User: The target is Mediator of RNA polymerase II transcription subunit 31, from Fungi incertae sedis, and the binder is an antibody Fv. Each chain is numbered sequentially.
Target sequence: MSEAIVPDSSMLSDSATQKTEPLNGMQEDKLAKERFEVELEFVQCLANPWYINFLAQQGYFDQPAFVNYLKYLRYWQKPEYARFVVYPNALAFLDLLQYQSFRDEMKKVEKATWVHEQQYFHWRWPNLQPQEE
Starting heavy-chain and light-chain sequences: VH: DVQLQESGPSLVKPSQTLSLTCSVTGDSDDDPFRSWIRKFPGNRLEYMGYVLLGGMTFYNPSLKSRISITRDTSKNQYYLDLNSVTTEDTATYYCANGSGDYWGQGTLVTVSA VL: DIVLTQSPATLSVTPGNSVSLSCRASQSVSKYLHWYQQKSHESPRLLIKFASKLVSGIPSRFSGSGSGTDFTLSINSVETEDFGMYFCQQDLIEPYTFGGGTKLEIK

The two are predicted to dock like this:
Amino acid sequence: MSEAIVPDSSMLSDSATQKTEPLNGMQEDKLAKERFEVELEFVQCLANPWYINFLAQQGYFDQPAFVNYLKYLRYWQKPEYARFVVYPNALAFLDLLQYQSFRDEMKKVEKATWVHEQQYFHWRWPNLQPQEE
Amino acid sequence: DVQLQESGPSLVKPSQTLSLTCSVTGDSDDDPFRSWIRKFPGNRLEYMGYVLLGGMTFYNPSLKSRISITRDTSKNQYYLDLNSVTTEDTATYYCANGSGDYWGQGTLVTVSA
Amino acid sequence: DIVLTQSPATLSVTPGNSVSLSCRASQSVSKYLHWYQQKSHESPRLLIKFASKLVSGIPSRFSGSGSGTDFTLSINSVETEDFGMYFCQQDLIEPYTFGGGTKLEIK
């Protein structure tokens, strides 16, 4: 059903309240690189509507820290970070996930399926006008 | 509170395009869905479709390719275009948010020669 | 499309009495069933969401129950401002659909 990548509580805490405890410079660089890689992987998972459905059904959107984490991840929309995002619809869903009504709608597997079908059709034939059937 | 207001013509000739605007004022709501619903004579309600922030749309298959719903977030407005209307499209047209908490007053559109 | 069948079509009641309005879905809509009131020359007003959750600002004499295919809107001690049309609406599966309505009128 859904991707196994889910940020743990330590990542949510770090994103919500930037750590101020000092680490040596090499440890700070290593932690920053690991955070970058994990966050990029998670953001790209948001391109999958069924993964979003999984997060909704598991109650992650009911946790204020997780919602704050989604807000924090909007920095990937800045040009210097967006260039690393392979699936541009991941960033569009990140915007929609800022709204509680969208998070609630994605609890419905039927909605997630419908969203997936709309993306598949448009992504596959982006410049075609749909012919009726 | 959020307020929605429909505007547009009250009379449209058959085969023309019905075009309506919904203007949203008041507090920005936390609802990225923008909907159009219509009520036919005889109290039948039909959900026409919606547009999401970012442009993704759903259209009722009963309207097939005749319907287009678009939005302009800079004007806080969204629009309904219904092509090739017939007298069967005579109805009161409402704009509403996705949750249904806020509705416009409705505007009667008559399709008549 | 999911068909919502409301009964009765018209319900006459003396103010002070209690009533129940029925909505039946052609297939399960889980709890994704909502109730609206519409008075003459007004827009629909959301009363109950998710079958049983009373919307803020709606009088407590309104309540909803049910899940799946059978749903009930109850009005305890009907008041004169309650007369008008009542619609159920499902939003589980697109296209979203409305019931045909129940007219609540003074007896």
Every structure and binding outcome discussed here is computed; none has been measured. The first mutant carries two mutations in the heavy-chain CDR2 loop: threonine in place of Leu53, which packs against the target's Tyr99, and phenylalanine in place of Met56, which sits against the target's Phe93 and Val115. How is it predicted to fare against the template?

Reply: Far worse, by prediction, so the template stays as it is. The model doesn't settle on a reliable placement, so there are no new contacts to read. Threonine is smaller and more polar than leucine, which may suit Tyr99 poorly, but the two mutations can't be judged separately.

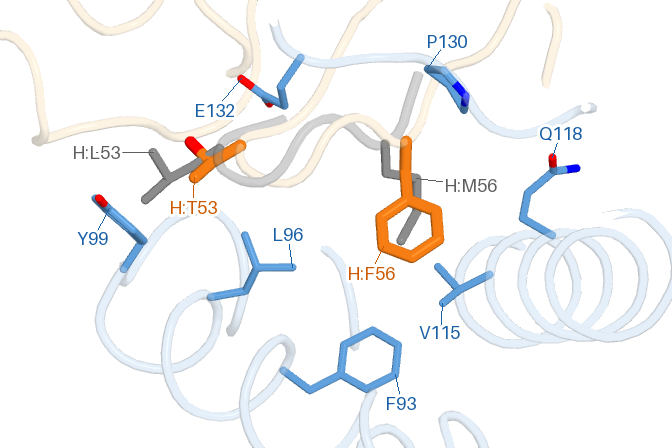
Heavy-chain mutations Leu53 to threonine and Met56 to phenylalanine, with old side chains in gray, new ones in orange, and target residues including Phe93, Leu96, Tyr99 and Val115 in blue. Each close-up shows one of several predicted models, with close polar atoms joined by dashes; the text goes by what most predictions agree on, which may be fewer bonds.

User: Next, serine in place of heavy-chain Thr57, which only grazes the target's Trp114, and aspartate in place of light-chain Glu94, in CDR3. Glu94 forms a salt bridge with the target's Lys111 and packs on Trp114. How would predicted binding shift?

Reply: It would probably not shift; the mutant comes out about level, and the template is kept. Asp94 still pairs with Lys111 but gives up the packing on Trp114, and the neighboring light-chain Leu92 loses its contact with the target's Glu110. Ser57 makes only slight contact with Trp114 and Gln118. Keeping the negative charge opposite Lys111 may be what holds the mutant steady.

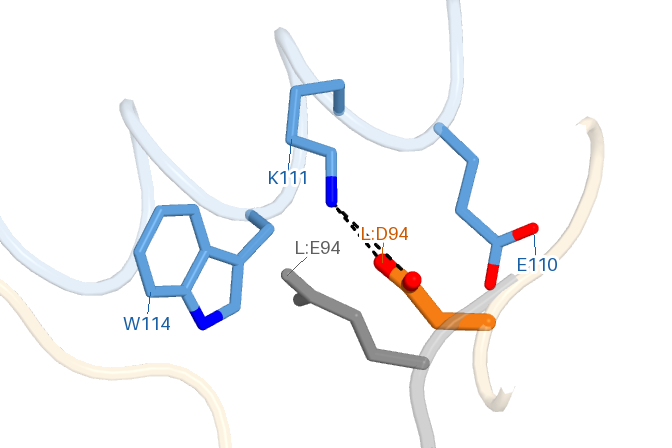
Light-chain aspartate in place of Glu94, shown with the target's Glu110, Lys111 and Trp114.

User: Now arginine in place of heavy-chain Phe58, which packs on the target's Trp114, together with tyrosine in place of light-chain Asp91. Asp91 has a salt bridge and a backbone hydrogen bond to the target's Lys108, but it also lies near the like-charged Glu105. Is this predicted to weaken or strengthen binding?

Reply: Strengthen, according to the model, and this mutant becomes the template. Arg58 stays against Trp114 and gains a salt bridge with the target's Glu110, though Lys111 is a like charge close by. Tyr91 keeps the backbone hydrogen bond to Lys108, and light-chain Tyr96 now hydrogen-bonds to Glu105 and Lys108. A few packing contacts disappear elsewhere. The new charge pairing with Glu110 is a plausible contributor, but the pair of mutations shares the credit.

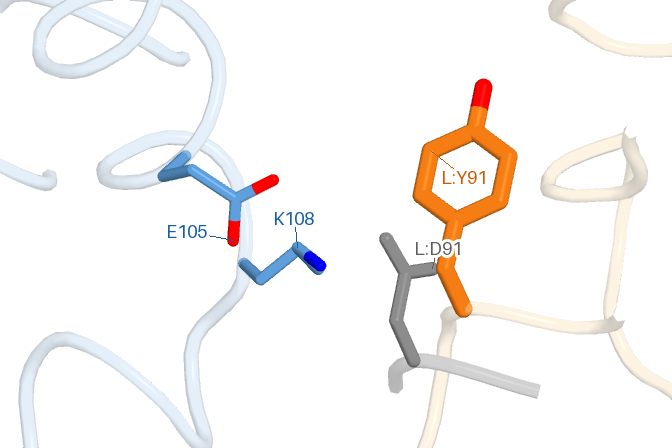
Light-chain tyrosine in place of Asp91, shown with the target's Glu105 and Lys108.

User: On that template, take glutamate in place of heavy-chain Asp29, in CDR1, which has only marginal contact with the target's Tyr99, and leucine in place of light-chain Tyr32, in CDR1, which packs on the target's Lys108. Would the two help or hurt the predicted interaction?

Reply: Hurt: the mutant is predicted to bind worse, and the template is unchanged. The binder is modelled in a different pose, with Leu32 against the target's Cys45, Asn48 and Tyr51, while Glu29 has no lasting contact. Leucine lacks the aromatic ring that tyrosine lays against Lys108, which may help explain the move, though Glu29 could also play a part.

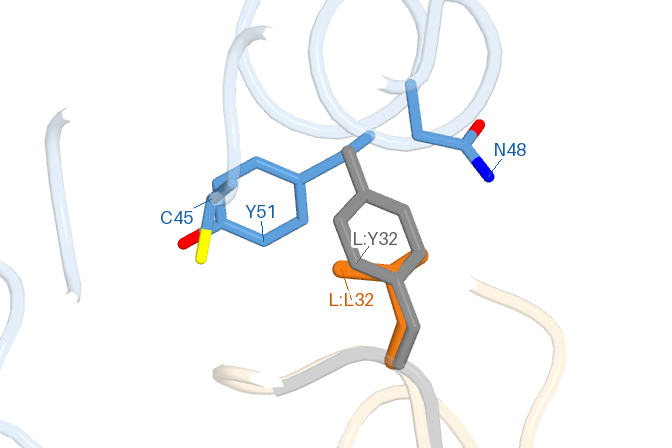
Light-chain leucine in place of Tyr32, with the old binder laid onto the new pose, near the target's Cys45, Asn48 and Tyr51.

User: Two more in heavy-chain CDR2: serine in place of Gly54, which just brushes the target's Gln131, and isoleucine in place of Arg58, with its salt bridge to Glu110 and its packing on Trp114. Does the mutant leave predicted binding intact?

Reply: No, it is predicted to impair binding severely, and the template stands. The binder can't be placed with confidence, so its contacts are unknown. Isoleucine carries no charge to pair with Glu110, a likely part of the loss, although Ser54 isn't cleared.

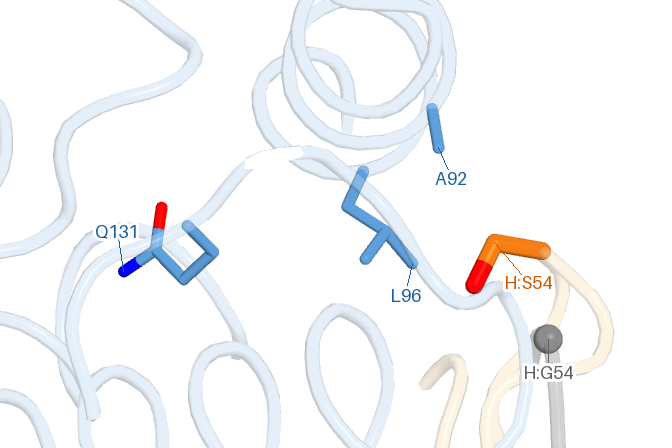
Heavy-chain serine in place of Gly54, shown with the target's Ala92, Leu96 and Gln131.

User: What about tryptophan in place of heavy-chain Asp30, whose backbone hydrogen-bonds to the target's Ser101, plus threonine in place of heavy-chain Met56, which now packs on the target's Trp114 and Gln118? How is that mutant expected to compare with the template?

Reply: It is expected to fare far worse, and the template remains. Again the modelled placement is too uncertain to interpret. Tryptophan is much bulkier than aspartate and may not fit so close to the target, but the loss of Met56 could matter just as much.

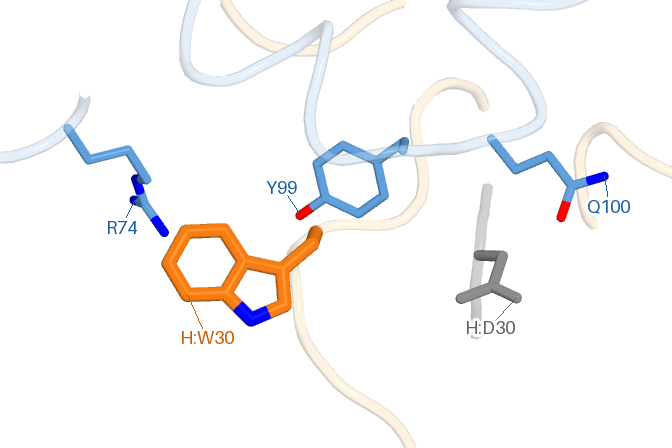
Heavy-chain tryptophan in place of Asp30, laid onto the earlier design's pose, with the target's Arg74, Tyr99 and Gln100.

User: In light-chain CDR3, consider threonine in place of Ile93, which has no lasting target contact, and asparagine in place of Glu94, which pairs with the target's Lys111 but lies close to the like-charged Glu110. How would predicted binding shift?

Reply: It would probably strengthen, and this mutant becomes the template. The pose shifts, and both Thr93 and Asn94 touch Glu110 only lightly. The salt bridge to Lys111 is gone, but so is the negative charge facing Glu110, and relief of that repulsion may outweigh the loss. The mutations were made together, so neither can claim the gain.

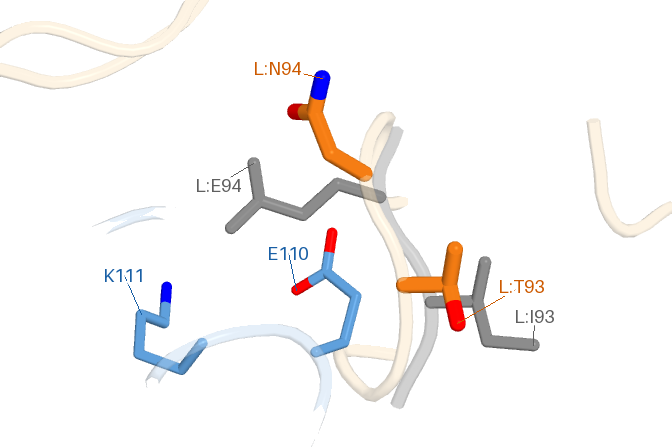
Light-chain asparagine in place of Glu94 and threonine in place of Ile93, shown with the target's Glu110 and Lys111.

User: A single mutation now: valine in place of heavy-chain Leu52, in CDR2, which packs on the target's Leu96, Phe102 and Trp114. Does it weaken or strengthen predicted binding?

Reply: It strengthens it, the model suggests, and the valine is carried into the template. Val52 keeps only the packing on Leu96, so the contacts don't explain the gain. Valine's smaller size may simply suit this spot better, and here the effect belongs to one mutation alone.

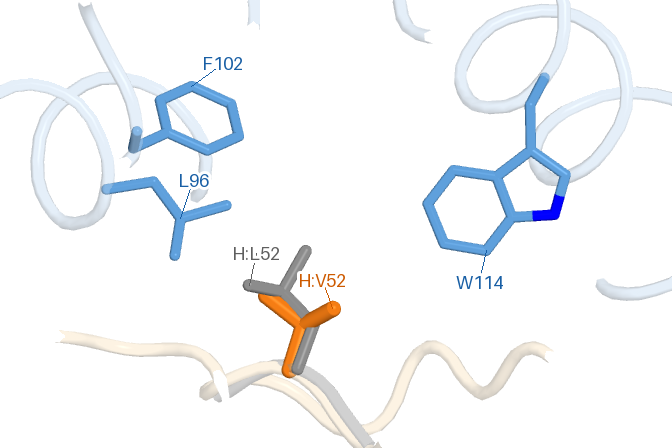
Heavy-chain valine in place of Leu52, shown with the target's Leu96, Phe102 and Trp114.

User: With that template, try serine in place of light-chain Tyr91, whose backbone hydrogen-bonds to the target's Lys108, and glutamate in place of light-chain Tyr96, which hydrogen-bonds to the target's Lys108 and Lys111. Would they help or hurt the predicted interaction?

Reply: Hurt, and by a large predicted margin; the template is retained. Ser91 keeps its backbone hydrogen bond, but Glu96 finds no stable partner, despite the two lysines nearby. Light-chain Asn94 also loses a backbone hydrogen bond to Glu110, while heavy-chain Leu53 gains packing on Leu96. Losing Tyr96's hydrogen bonds probably contributes, though Ser91 may share the blame.

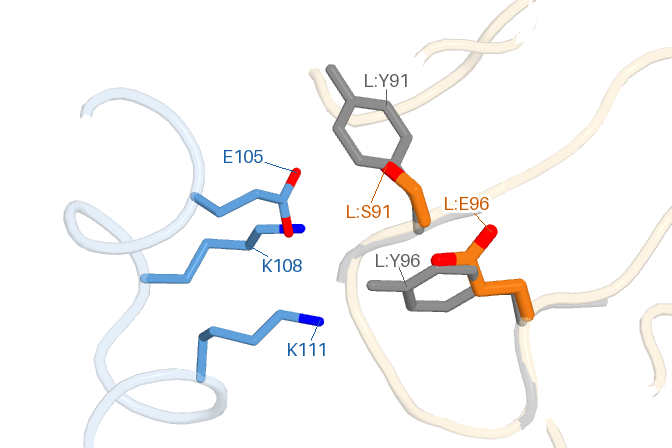
Light-chain glutamate in place of Tyr96 and serine in place of Tyr91, shown with the target's Glu105, Lys108 and Lys111.

User: Another single mutation: isoleucine in place of light-chain Leu92, which packs on the target's Lys108. Does it leave predicted binding intact?

Reply: Yes, essentially untouched, so the template is not replaced. Ile92 makes only light contact with Lys108 and Glu110. The two side chains are alike in size and greasiness, which probably explains the small effect.

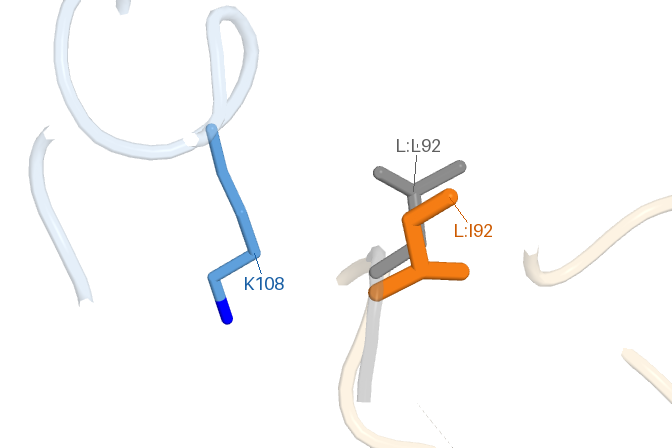
Light-chain isoleucine in place of Leu92, shown with the target's Lys108.

User: Now glycine in place of heavy-chain Thr57, still just grazing Trp114, with glutamate in place of light-chain Tyr32, which packs on Lys108. How is this mutant predicted to fare?

Reply: Far worse than the template, which is kept. No dependable pose emerges. A negative charge near Lys108 looks attractive on paper, but it may not replace the tyrosine's broad aromatic surface. Gly57 might also be at fault.

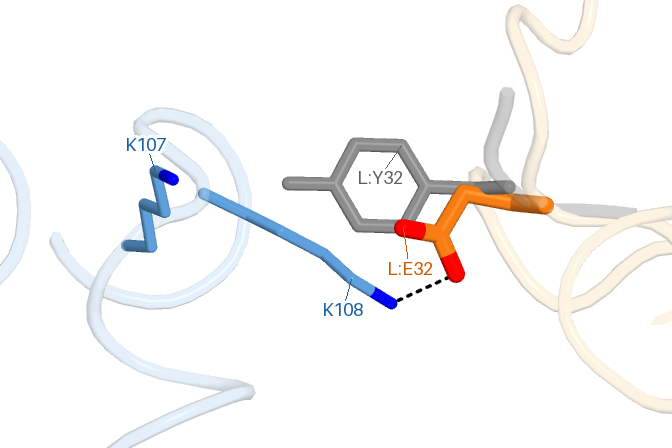
Light-chain glutamate in place of Tyr32, shown with the target's Lys107 and Lys108.

User: Next, tyrosine in place of heavy-chain Arg58, which bridges to Glu110 and packs on Trp114, and lysine in place of light-chain Tyr96, which hydrogen-bonds to Lys108 and Lys111. How would predicted binding shift?

Reply: It would likely weaken greatly, and the template holds. The model offers no trustworthy contacts. Lys96 would bring a positive charge toward two target lysines, a probable source of repulsion, while Tyr58 gives up the charge that pairs with Glu110. The separate effects are unknown.

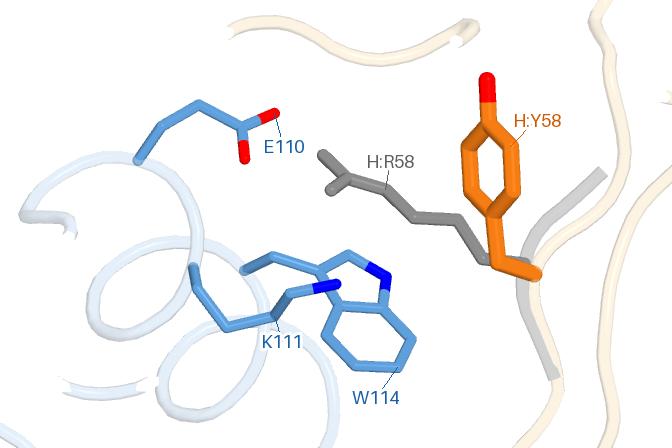
Heavy-chain tyrosine in place of Arg58, laid onto the earlier design's pose, with the target's Glu110, Lys111 and Trp114.

User: Consider phenylalanine in place of light-chain Tyr91 on its own. The tyrosine's listed contact is its backbone hydrogen bond to Lys108. Is the mutation predicted to weaken or strengthen binding?

Reply: Weaken, so Tyr91 stays in the template. Phe91 keeps the same backbone hydrogen bond, so the contacts don't account for the drop. The only chemical difference is the lost hydroxyl, which suggests that its polarity is useful here.

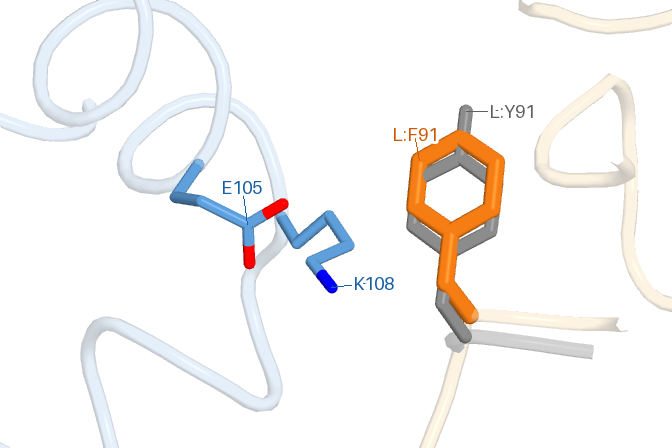
Light-chain phenylalanine in place of Tyr91, shown with the target's Glu105 and Lys108.

User: In heavy-chain CDR1, take glycine in place of Asp30, which now lightly touches the target's Tyr99, Gln100 and Ser101, and methionine in place of Phe33, which packs on the target's Phe102 and Glu105. Would they help or hurt?

Reply: Hurt, with a large predicted loss, and the template is unchanged. The mutant's pose is too uncertain to give contacts. Methionine lacks the aromatic ring that phenylalanine sets against Phe102, a possible cause, but Gly30 can't be ruled out.

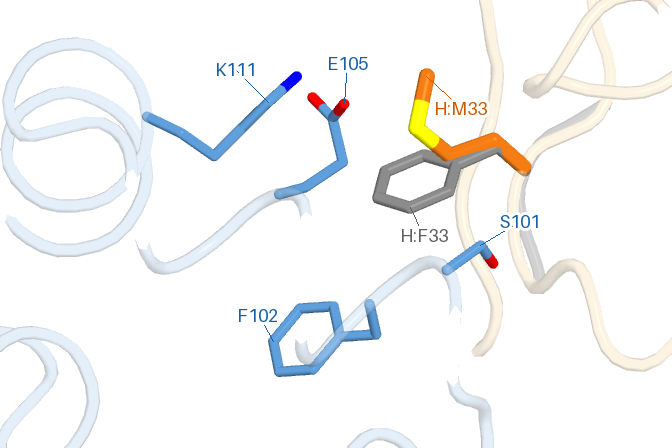
Heavy-chain methionine in place of Phe33, laid onto the earlier design's pose, with the target's Ser101, Phe102, Glu105 and Lys111.

User: A gentler-looking pair: glutamate in place of heavy-chain Asp30, with the same light contacts, and glutamine in place of light-chain Asn94, whose backbone hydrogen-bonds to Glu110. Does predicted binding stay intact?

Reply: No, it is predicted to be badly impaired, and the template stays. Glu30 still skims Tyr99 and Ser101, but Gln94 loses the backbone hydrogen bond and only lightly meets Glu110. Both new side chains are longer, which may disturb a close fit; which one matters more is unclear.

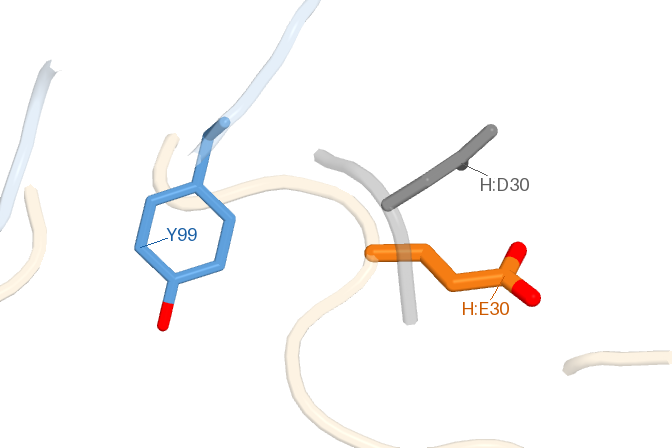
Heavy-chain glutamate in place of Asp30, shown with the target's Tyr99.

User: And leucine in place of heavy-chain Arg58, with its bridge to Glu110, alongside arginine in place of light-chain Tyr96, with its hydrogen bonds to Lys108 and Lys111? How does that compare with the template?

Reply: It is predicted to fare far worse, and the template is not displaced. No reliable pose is found. Leu58 cannot pair with Glu110, and Arg96 would add positive charge near the lysines; either could be responsible.

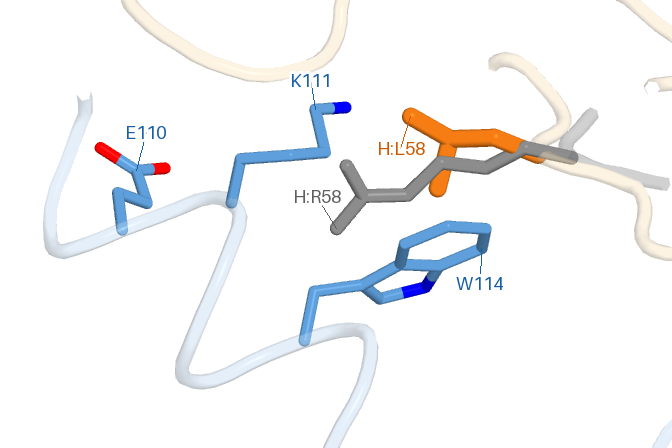
Heavy-chain leucine in place of Arg58, shown with the target's Glu110, Lys111 and Trp114.

User: Which design is best overall, then?

Reply: The template that gained Val52 is the best, and it is predicted to bind far better than the start. It carries heavy-chain Val52 and Arg58 and light-chain Tyr91, Thr93 and Asn94.
Final heavy-chain and light-chain sequences: VH: DVQLQESGPSLVKPSQTLSLTCSVTGDSDDDPFRSWIRKFPGNRLEYMGYVVLGGMTRYNPSLKSRISITRDTSKNQYYLDLNSVTTEDTATYYCANGSGDYWGQGTLVTVSA VL: DIVLTQSPATLSVTPGNSVSLSCRASQSVSKYLHWYQQKSHESPRLLIKFASKLVSGIPSRFSGSGSGTDFTLSINSVETEDFGMYFCQQYLTNPYTFGGGTKLEIK

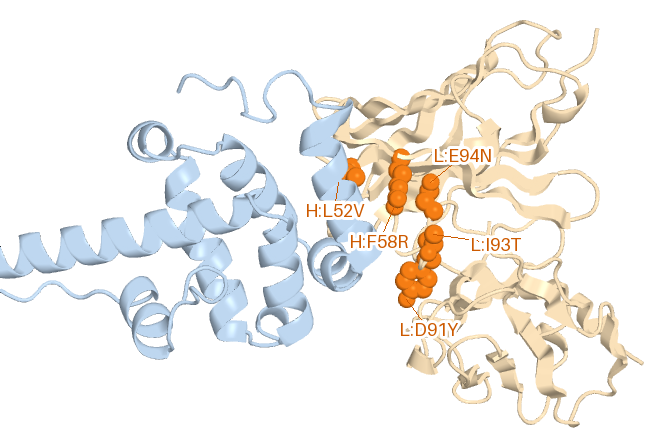
The whole final complex, with the target in pale blue, the binder in pale orange, and the side chains that differ from the start as orange spheres.

User: What does this target want from a binder?

Reply: The predictions favor a greasy, aromatic heavy-chain surface beside a polar light-chain edge. On the heavy chain, Pro32 and Leu53 meet Tyr99, Phe33 meets Phe102, and Met56 meets Trp114; every replacement tried at 33, 53 or 56 came with a large predicted loss, though always alongside another mutation. Position 52 prefers valine to leucine, the clearest gain because it was tested alone. Position 58 favors arginine, which can pair with Glu110 and still pack on Trp114; isoleucine, tyrosine and leucine all appeared in failing pairs. Asp30 is also best left alone, since larger, smaller and longer replacements all featured in large losses.

On the light chain, tyrosines suit the lysine-rich patch. Tyr91 is predicted to beat phenylalanine directly, while Tyr32 and Tyr96 look important from paired mutants only. At 96, avoid charge of either sign: glutamate, lysine and arginine all accompanied steep losses. At 94, asparagine seems to suit the neighborhood of Glu110 better than glutamate, and the longer glutamine is doubtful. Position 92 tolerates either leucine or isoleucine, so it offers some freedom.